# Shaping a minibinder against a DUF6314 protein

The target was a DUF6314 domain-containing protein from Leuconostoc, and the sequence used may be just one domain of it.

Target sequence: MMNLKQFFSGQWDITRTITDSDKRLYATVRGTANFCHHTQNALILEEKGQVSLVDTGRNLDFTRQYIYVFDQQGMSIYFHDDITANNGLYQAYDWDDKSKQLQPRDKYLCSLDVYDAQFHLENAKTFWQNTDVVGPHKDYHVKTIFTRKNA

Its site consisted mostly of strands, with an edge available for backbone pairing, several aromatic and aliphatic side chains, and scattered charges. The binder was a 66-residue miniprotein.

Starting design: SPRYRPVLVPDPKNPALRQALDIDYQGTIVSPAADGVDDDDPDAGFVFLIKPDENGELRLYRLVPV

All the structures and binding effects here were computed, and none was measured. Each mutant was built from the best design at that point, the current lead, and compared with it. Position numbers refer to the binder, while names such as R64 refer to the target.

At the start, the binder's helix lay against the target's I18, Y26, L53 and L60. The following loop reached R64 and an aromatic patch, and the binder's second strand paired with the target's edge from N59 to T63.

## The helix and the binder's sheet

The first mutant combined A to I at position 20, L to N at position 49 and K to I at position 51. Predicted binding was weaker. The helix isoleucine reached V51, L53 and L60, and both new residues on the third strand met D81. However, the binder shifted, losing the salt bridge from position 24 to R64 and packing against Y115 and I83. Those losses may have outweighed the gains.

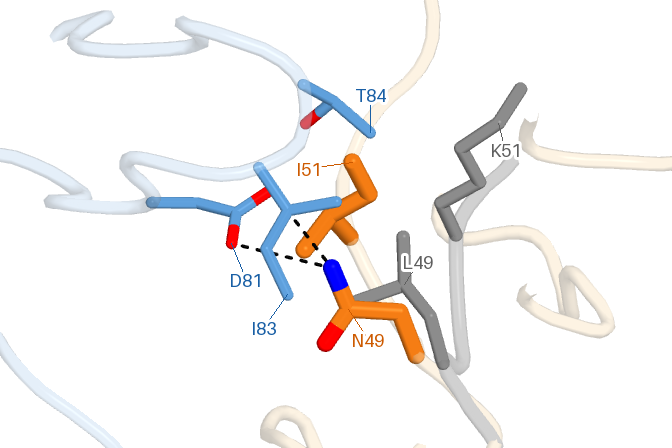
L to N at position 49 and K to I at position 51 near the target's D81, I83 and T84, with old side chains gray, new ones orange and target residues blue. In every panel, a dashed line is a polar contact in that particular model; only those that persist from model to model count as bonds in the text.

Next came Q to N at position 26, V to L at position 30 and L to P at position 63, and predicted binding was far weaker. The binder could not be placed reliably. The glutamine had hydrogen-bonded to Y108, which a shorter amide might not reach. Proline, replacing a leucine that met I83, could also have disrupted the fourth strand.

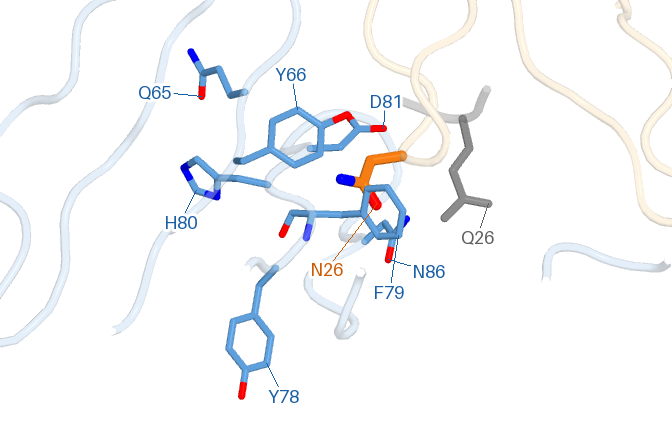
Q to N at position 26, overlaid on the earlier pose near the target's Y66, F79 and D81.

Q to S at position 19, T to L at position 28 and P to K at position 32 weakened predicted binding. Serine lost the helix's contact with Y26 at that position, and leucine met I83 where threonine had met F62. The binder moved: the backbone bond to T63 passed from position 29 to 28, and position 24 traded R64 for K138. This suggested a less favorable strand alignment.

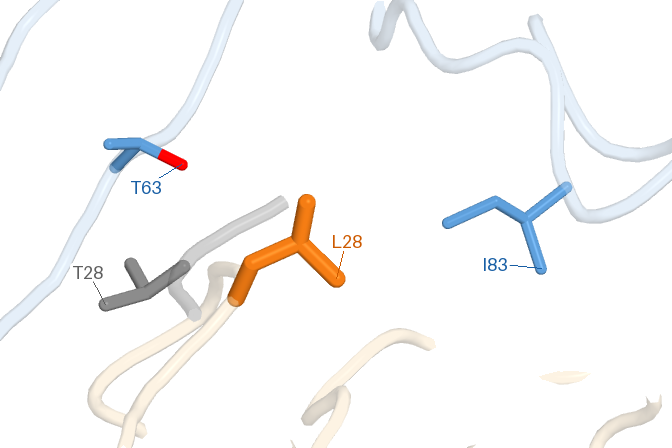
T to L at position 28 near the target's T63 and I83, with the old binder overlaid on the new pose.

N to T at position 55 left predicted binding essentially unchanged. Both residues in this loop only grazed S111, so there seemed little to gain or lose.

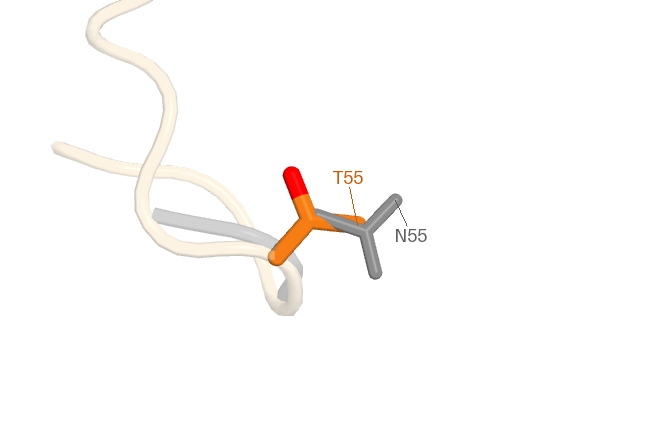
N to T at position 55, with no target residue close enough to draw.

With A to Q at position 20, S to L at position 31 and G to A at position 56, predicted binding became far weaker. No dependable complex emerged. The serine had paired its backbone with D61, and the other two had made only faint contacts. All three side chains grew, so crowding was one possibility.

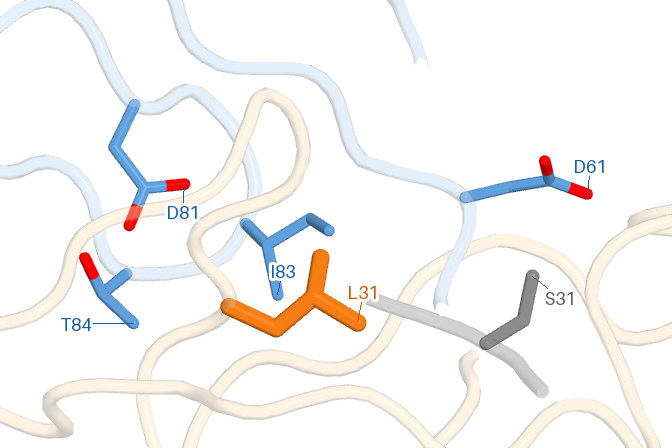
S to L at position 31, overlaid on the earlier pose near the target's D61, D81, I83 and T84.

Another mutant carried Q to Y at position 19, D to W at position 38 and L to D at position 58. Its predicted binding was much weaker, and its placement uncertain. The glutamine had rested against Y26 and L53, where a ring might fit poorly. Aspartate also put a charge where leucine had approached C110 and Y115.

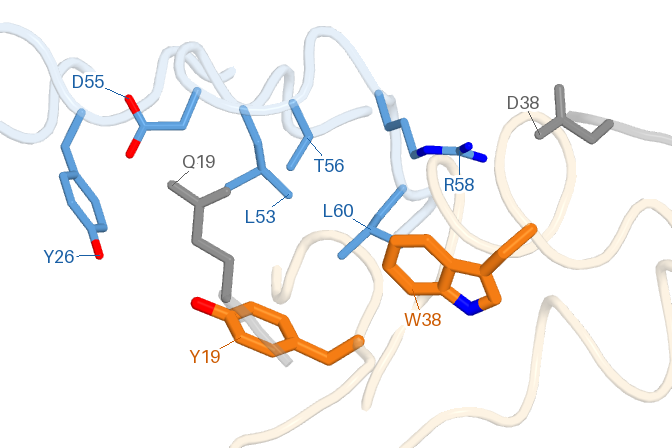
D to W at position 38 and Q to Y at position 19, overlaid on the earlier pose near the target's Y26, L53, R58 and L60.

Q to P at position 19, I to A at position 23 and L to A at position 58 gave far weaker predicted binding. Again the model found no convincing arrangement. Proline could have distorted the helix, while alanine removed most of the side chain that had covered I18 and Y26.

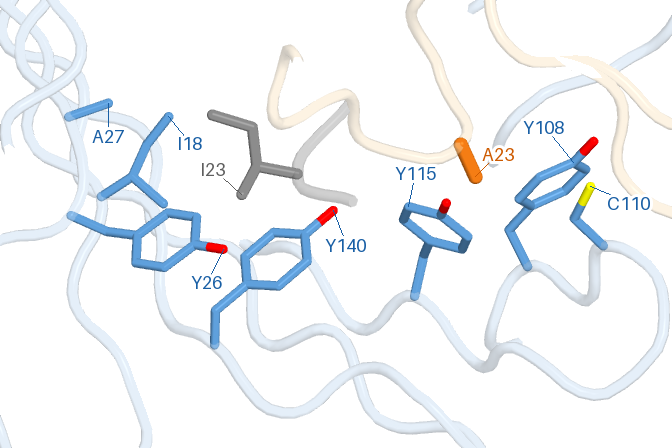
I to A at position 23, overlaid on the earlier pose near the target's I18, Y26 and Y140.

Predicted binding was weaker after A to V at position 16, V to L at position 30 and D to H at position 35. Valine added T56 to the helix's contacts with R58 and L60, while the other replacements made little or no contact. Elsewhere, the aspartate at position 24 left R64 and approached the like-charged D113, a plausible cost.

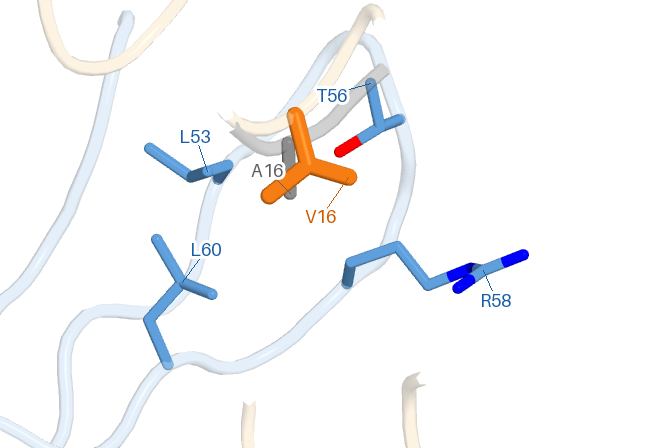
A to V at position 16 near the target's T56, R58 and L60.

Q to R at position 19 made no appreciable difference to predicted binding. Arginine kept L53, lost Y26 and formed a salt bridge with D55, apparently an even exchange.

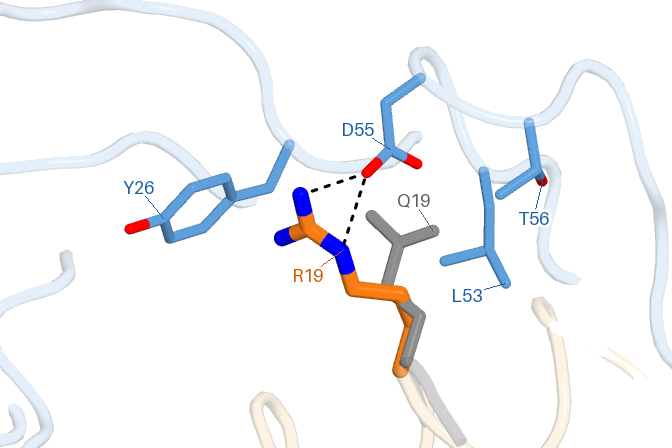
Q to R at position 19 near the target's Y26, L53 and D55.

## The loop beside the aromatic patch

D to A at position 22, Y to L at position 25 and P to L at position 32 strengthened predicted binding, and this mutant became the current lead. The backbone at position 22 now hydrogen-bonded to Y140. Leucine 25 of the binder settled against Y90 and Y115, where tyrosine had met Y66, F79 and Y115. Removing proline may have helped the second strand, although position 32 still made only light contact. The gain came despite losing the R64 salt bridge, and no replacement could be credited individually.

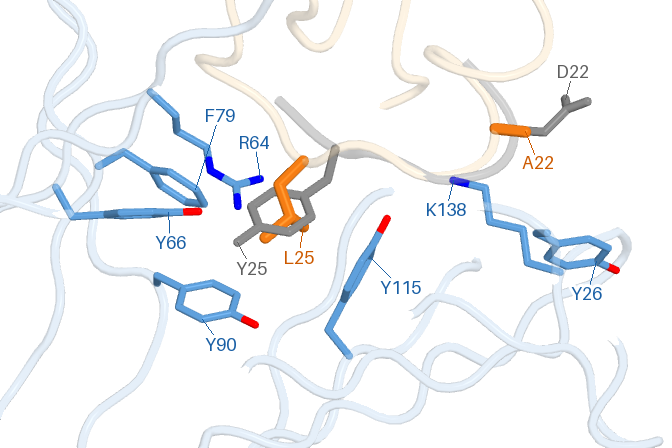
Y to L at position 25 and D to A at position 22 near the target's Y66, F79, Y90 and Y115.

After D to E at position 11, predicted binding stayed about the same. Neither acid held a contact with the target from this loop.

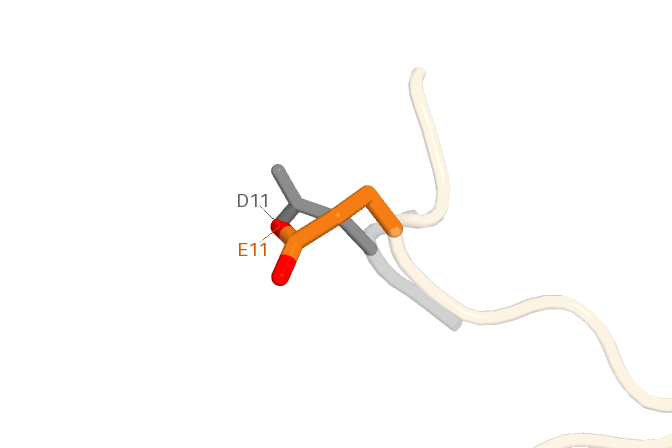
D to E at position 11, with no target residue close enough to draw.

N to H at position 14, A to Y at position 16 and L to W at position 58 made predicted binding far weaker. Histidine made no lasting contact, tyrosine added L60, and tryptophan exchanged C110 for D113 and Y115. Meanwhile position 26 lost its bond to Y108 and position 51 left T84. The large rings may have gained contacts at the expense of the wider fit.

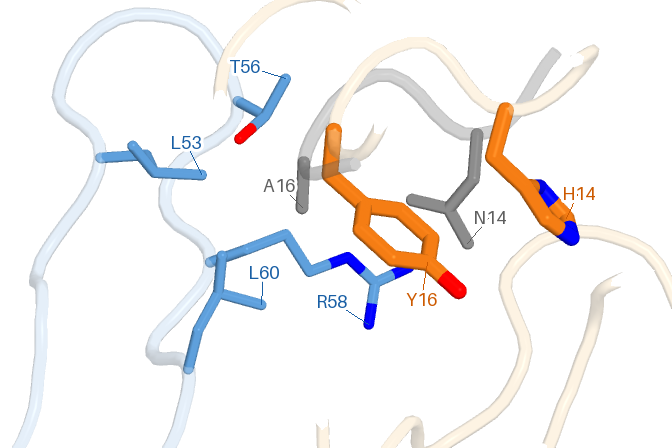
A to Y at position 16 and N to H at position 14 near the target's T56, R58 and L60.

The combination of L to I at position 25, D to A at position 35 and L to V at position 58 was predicted to bind more weakly. Isoleucine lost Y90 and Y115, valine loosened the contact with C110, and alanine lost a faint one with N59. Side chains that branch close to the backbone may have lacked leucine's reach.

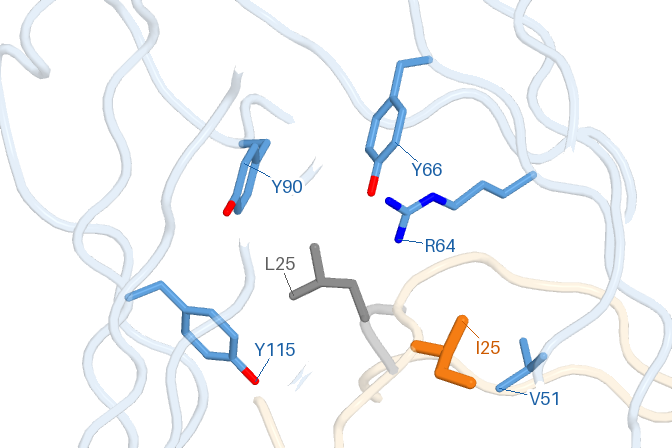
L to I at position 25 near the target's R64, Y90 and Y115.

P to K at position 10, D to E at position 24 and F to K at position 46 gave stronger predicted binding, and all were carried forward. Glutamate restored the salt bridge to R64, plausibly through its extra length. The lysines, like their predecessors, made no persistent target contact, though indirect effects could not be excluded.

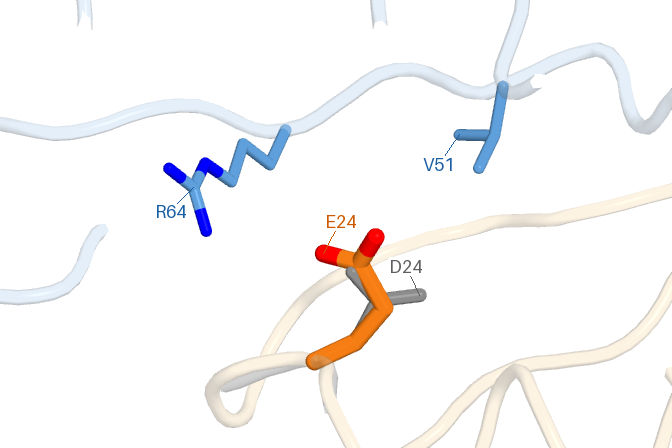
D to E at position 24 near the target's V51 and R64.

## Around L60 and the strand edge

A to V at position 20 strengthened predicted binding, making this mutant the current lead. Alanine had only brushed L60, whereas valine sat against it, probably filling a small hydrophobic gap. The larger isoleucine and glutamine had appeared only alongside other replacements, so their own effects remained unknown.

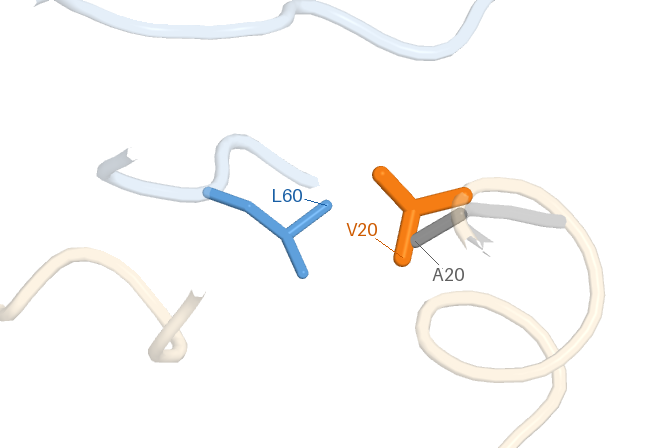
A to V at position 20 beside the target's L60.

A to G at position 16, L to F at position 49 and E to D at position 57 led to weaker predicted binding. Phenylalanine pressed more closely against D81, I83 and T84, and aspartate kept the bond to S111. Glycine loosened the contact with R58 and may have destabilized the helix.

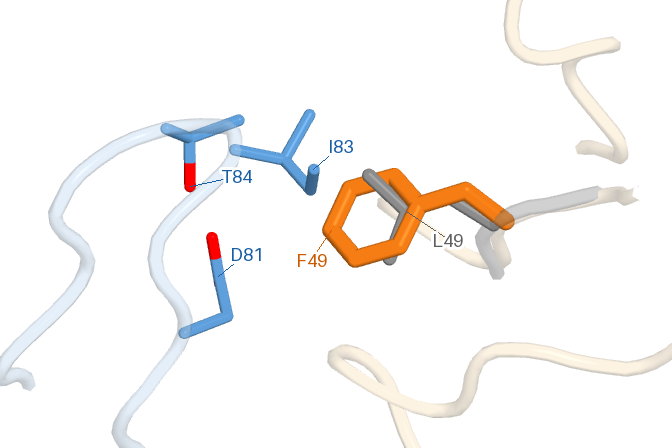
L to F at position 49 near the target's D81, I83 and T84.

For E to N at position 24, L to S at position 25 and D to E at position 35, predicted binding was far weaker. No trustworthy placement was found. The mutant had given up both the charge facing R64 and the hydrophobic side chain against Y90 and Y115, either of which could have mattered.

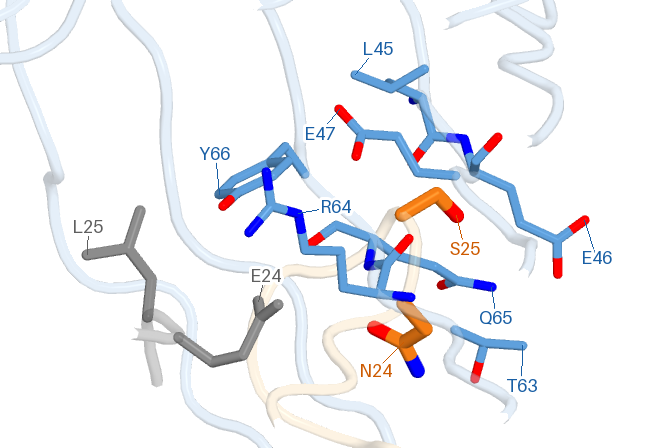
L to S at position 25 and E to N at position 24, overlaid on the earlier pose near the target's R64 and Y66.

L to I at position 17, I to K at position 23 and L to M at position 49 left predicted binding much weaker. Position 17 still skimmed L60, and methionine gained contact with I83 and T84. Lysine kept I18, Y26 and Y140 and reached D20, but brought a charge into a largely hydrophobic patch. That may have been costly, as may the lost contacts from position 25 to Y90 and position 51 to T84.

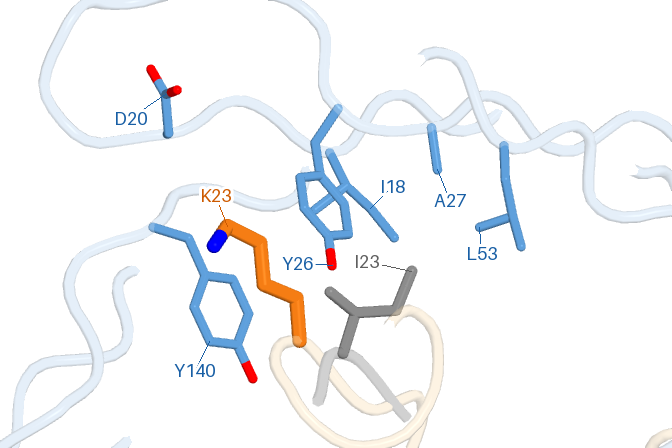
I to K at position 23 near the target's I18, D20, Y26 and Y140.

S to N at position 31 made predicted binding far weaker. Asparagine kept the backbone bond to D61 and even added hydrogen bonding and packing with it, so the contacts did not explain the result.

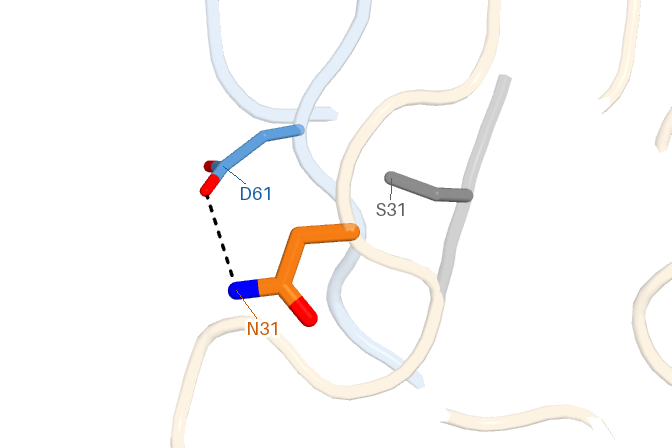
S to N at position 31 beside the target's D61.

## What the target favored

The best design was the lead that gained valine at position 20. It also carried lysines at positions 10 and 46, alanine at 22, glutamate at 24, and leucines at 25 and 32. Its modelled interface was confident, and its predicted binding was far stronger than the starting design's.

Final design: SPRYRPVLVKDPKNPALRQVLAIELQGTIVSLAADGVDDDDPDAGKVFLIKPDENGELRLYRLVPV

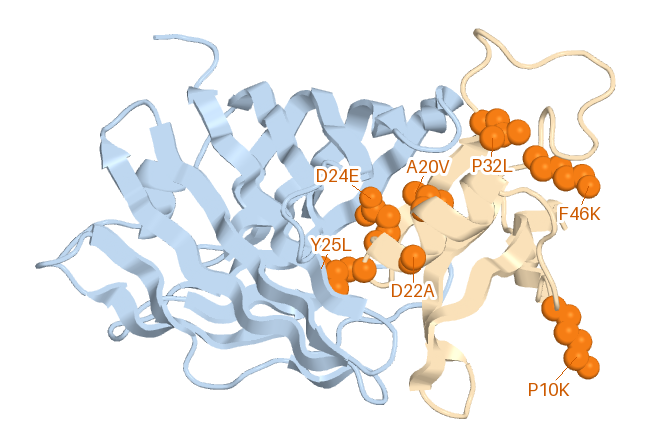
The final complex, with the target pale blue, the binder pale orange and side chains that differ from the start as orange spheres.

The predictions favored backbone pairing from positions 29, 31 and 33 to the target's T63, D61 and N59, with a small serine at 31. On the helix, they favored valine at 20 against L60 and isoleucine at 23 against I18, Y26 and Y140. Alanine suited positions 16 and 22, while 19 accepted glutamine or arginine. The preferred loop offered glutamate at 24 to R64, leucine at 25 to Y90 and Y115, and glutamine at 26 to Y108. Leucines at 32, 58 and 63 covered L60, C110 and I83.

The clearest replacement to avoid was asparagine at 31. Less certainly, since they came in combinations, the predictions disfavored large rings at 16 and 58, alanine or lysine at 23, isoleucine or serine at 25, and new prolines in the helix or strands.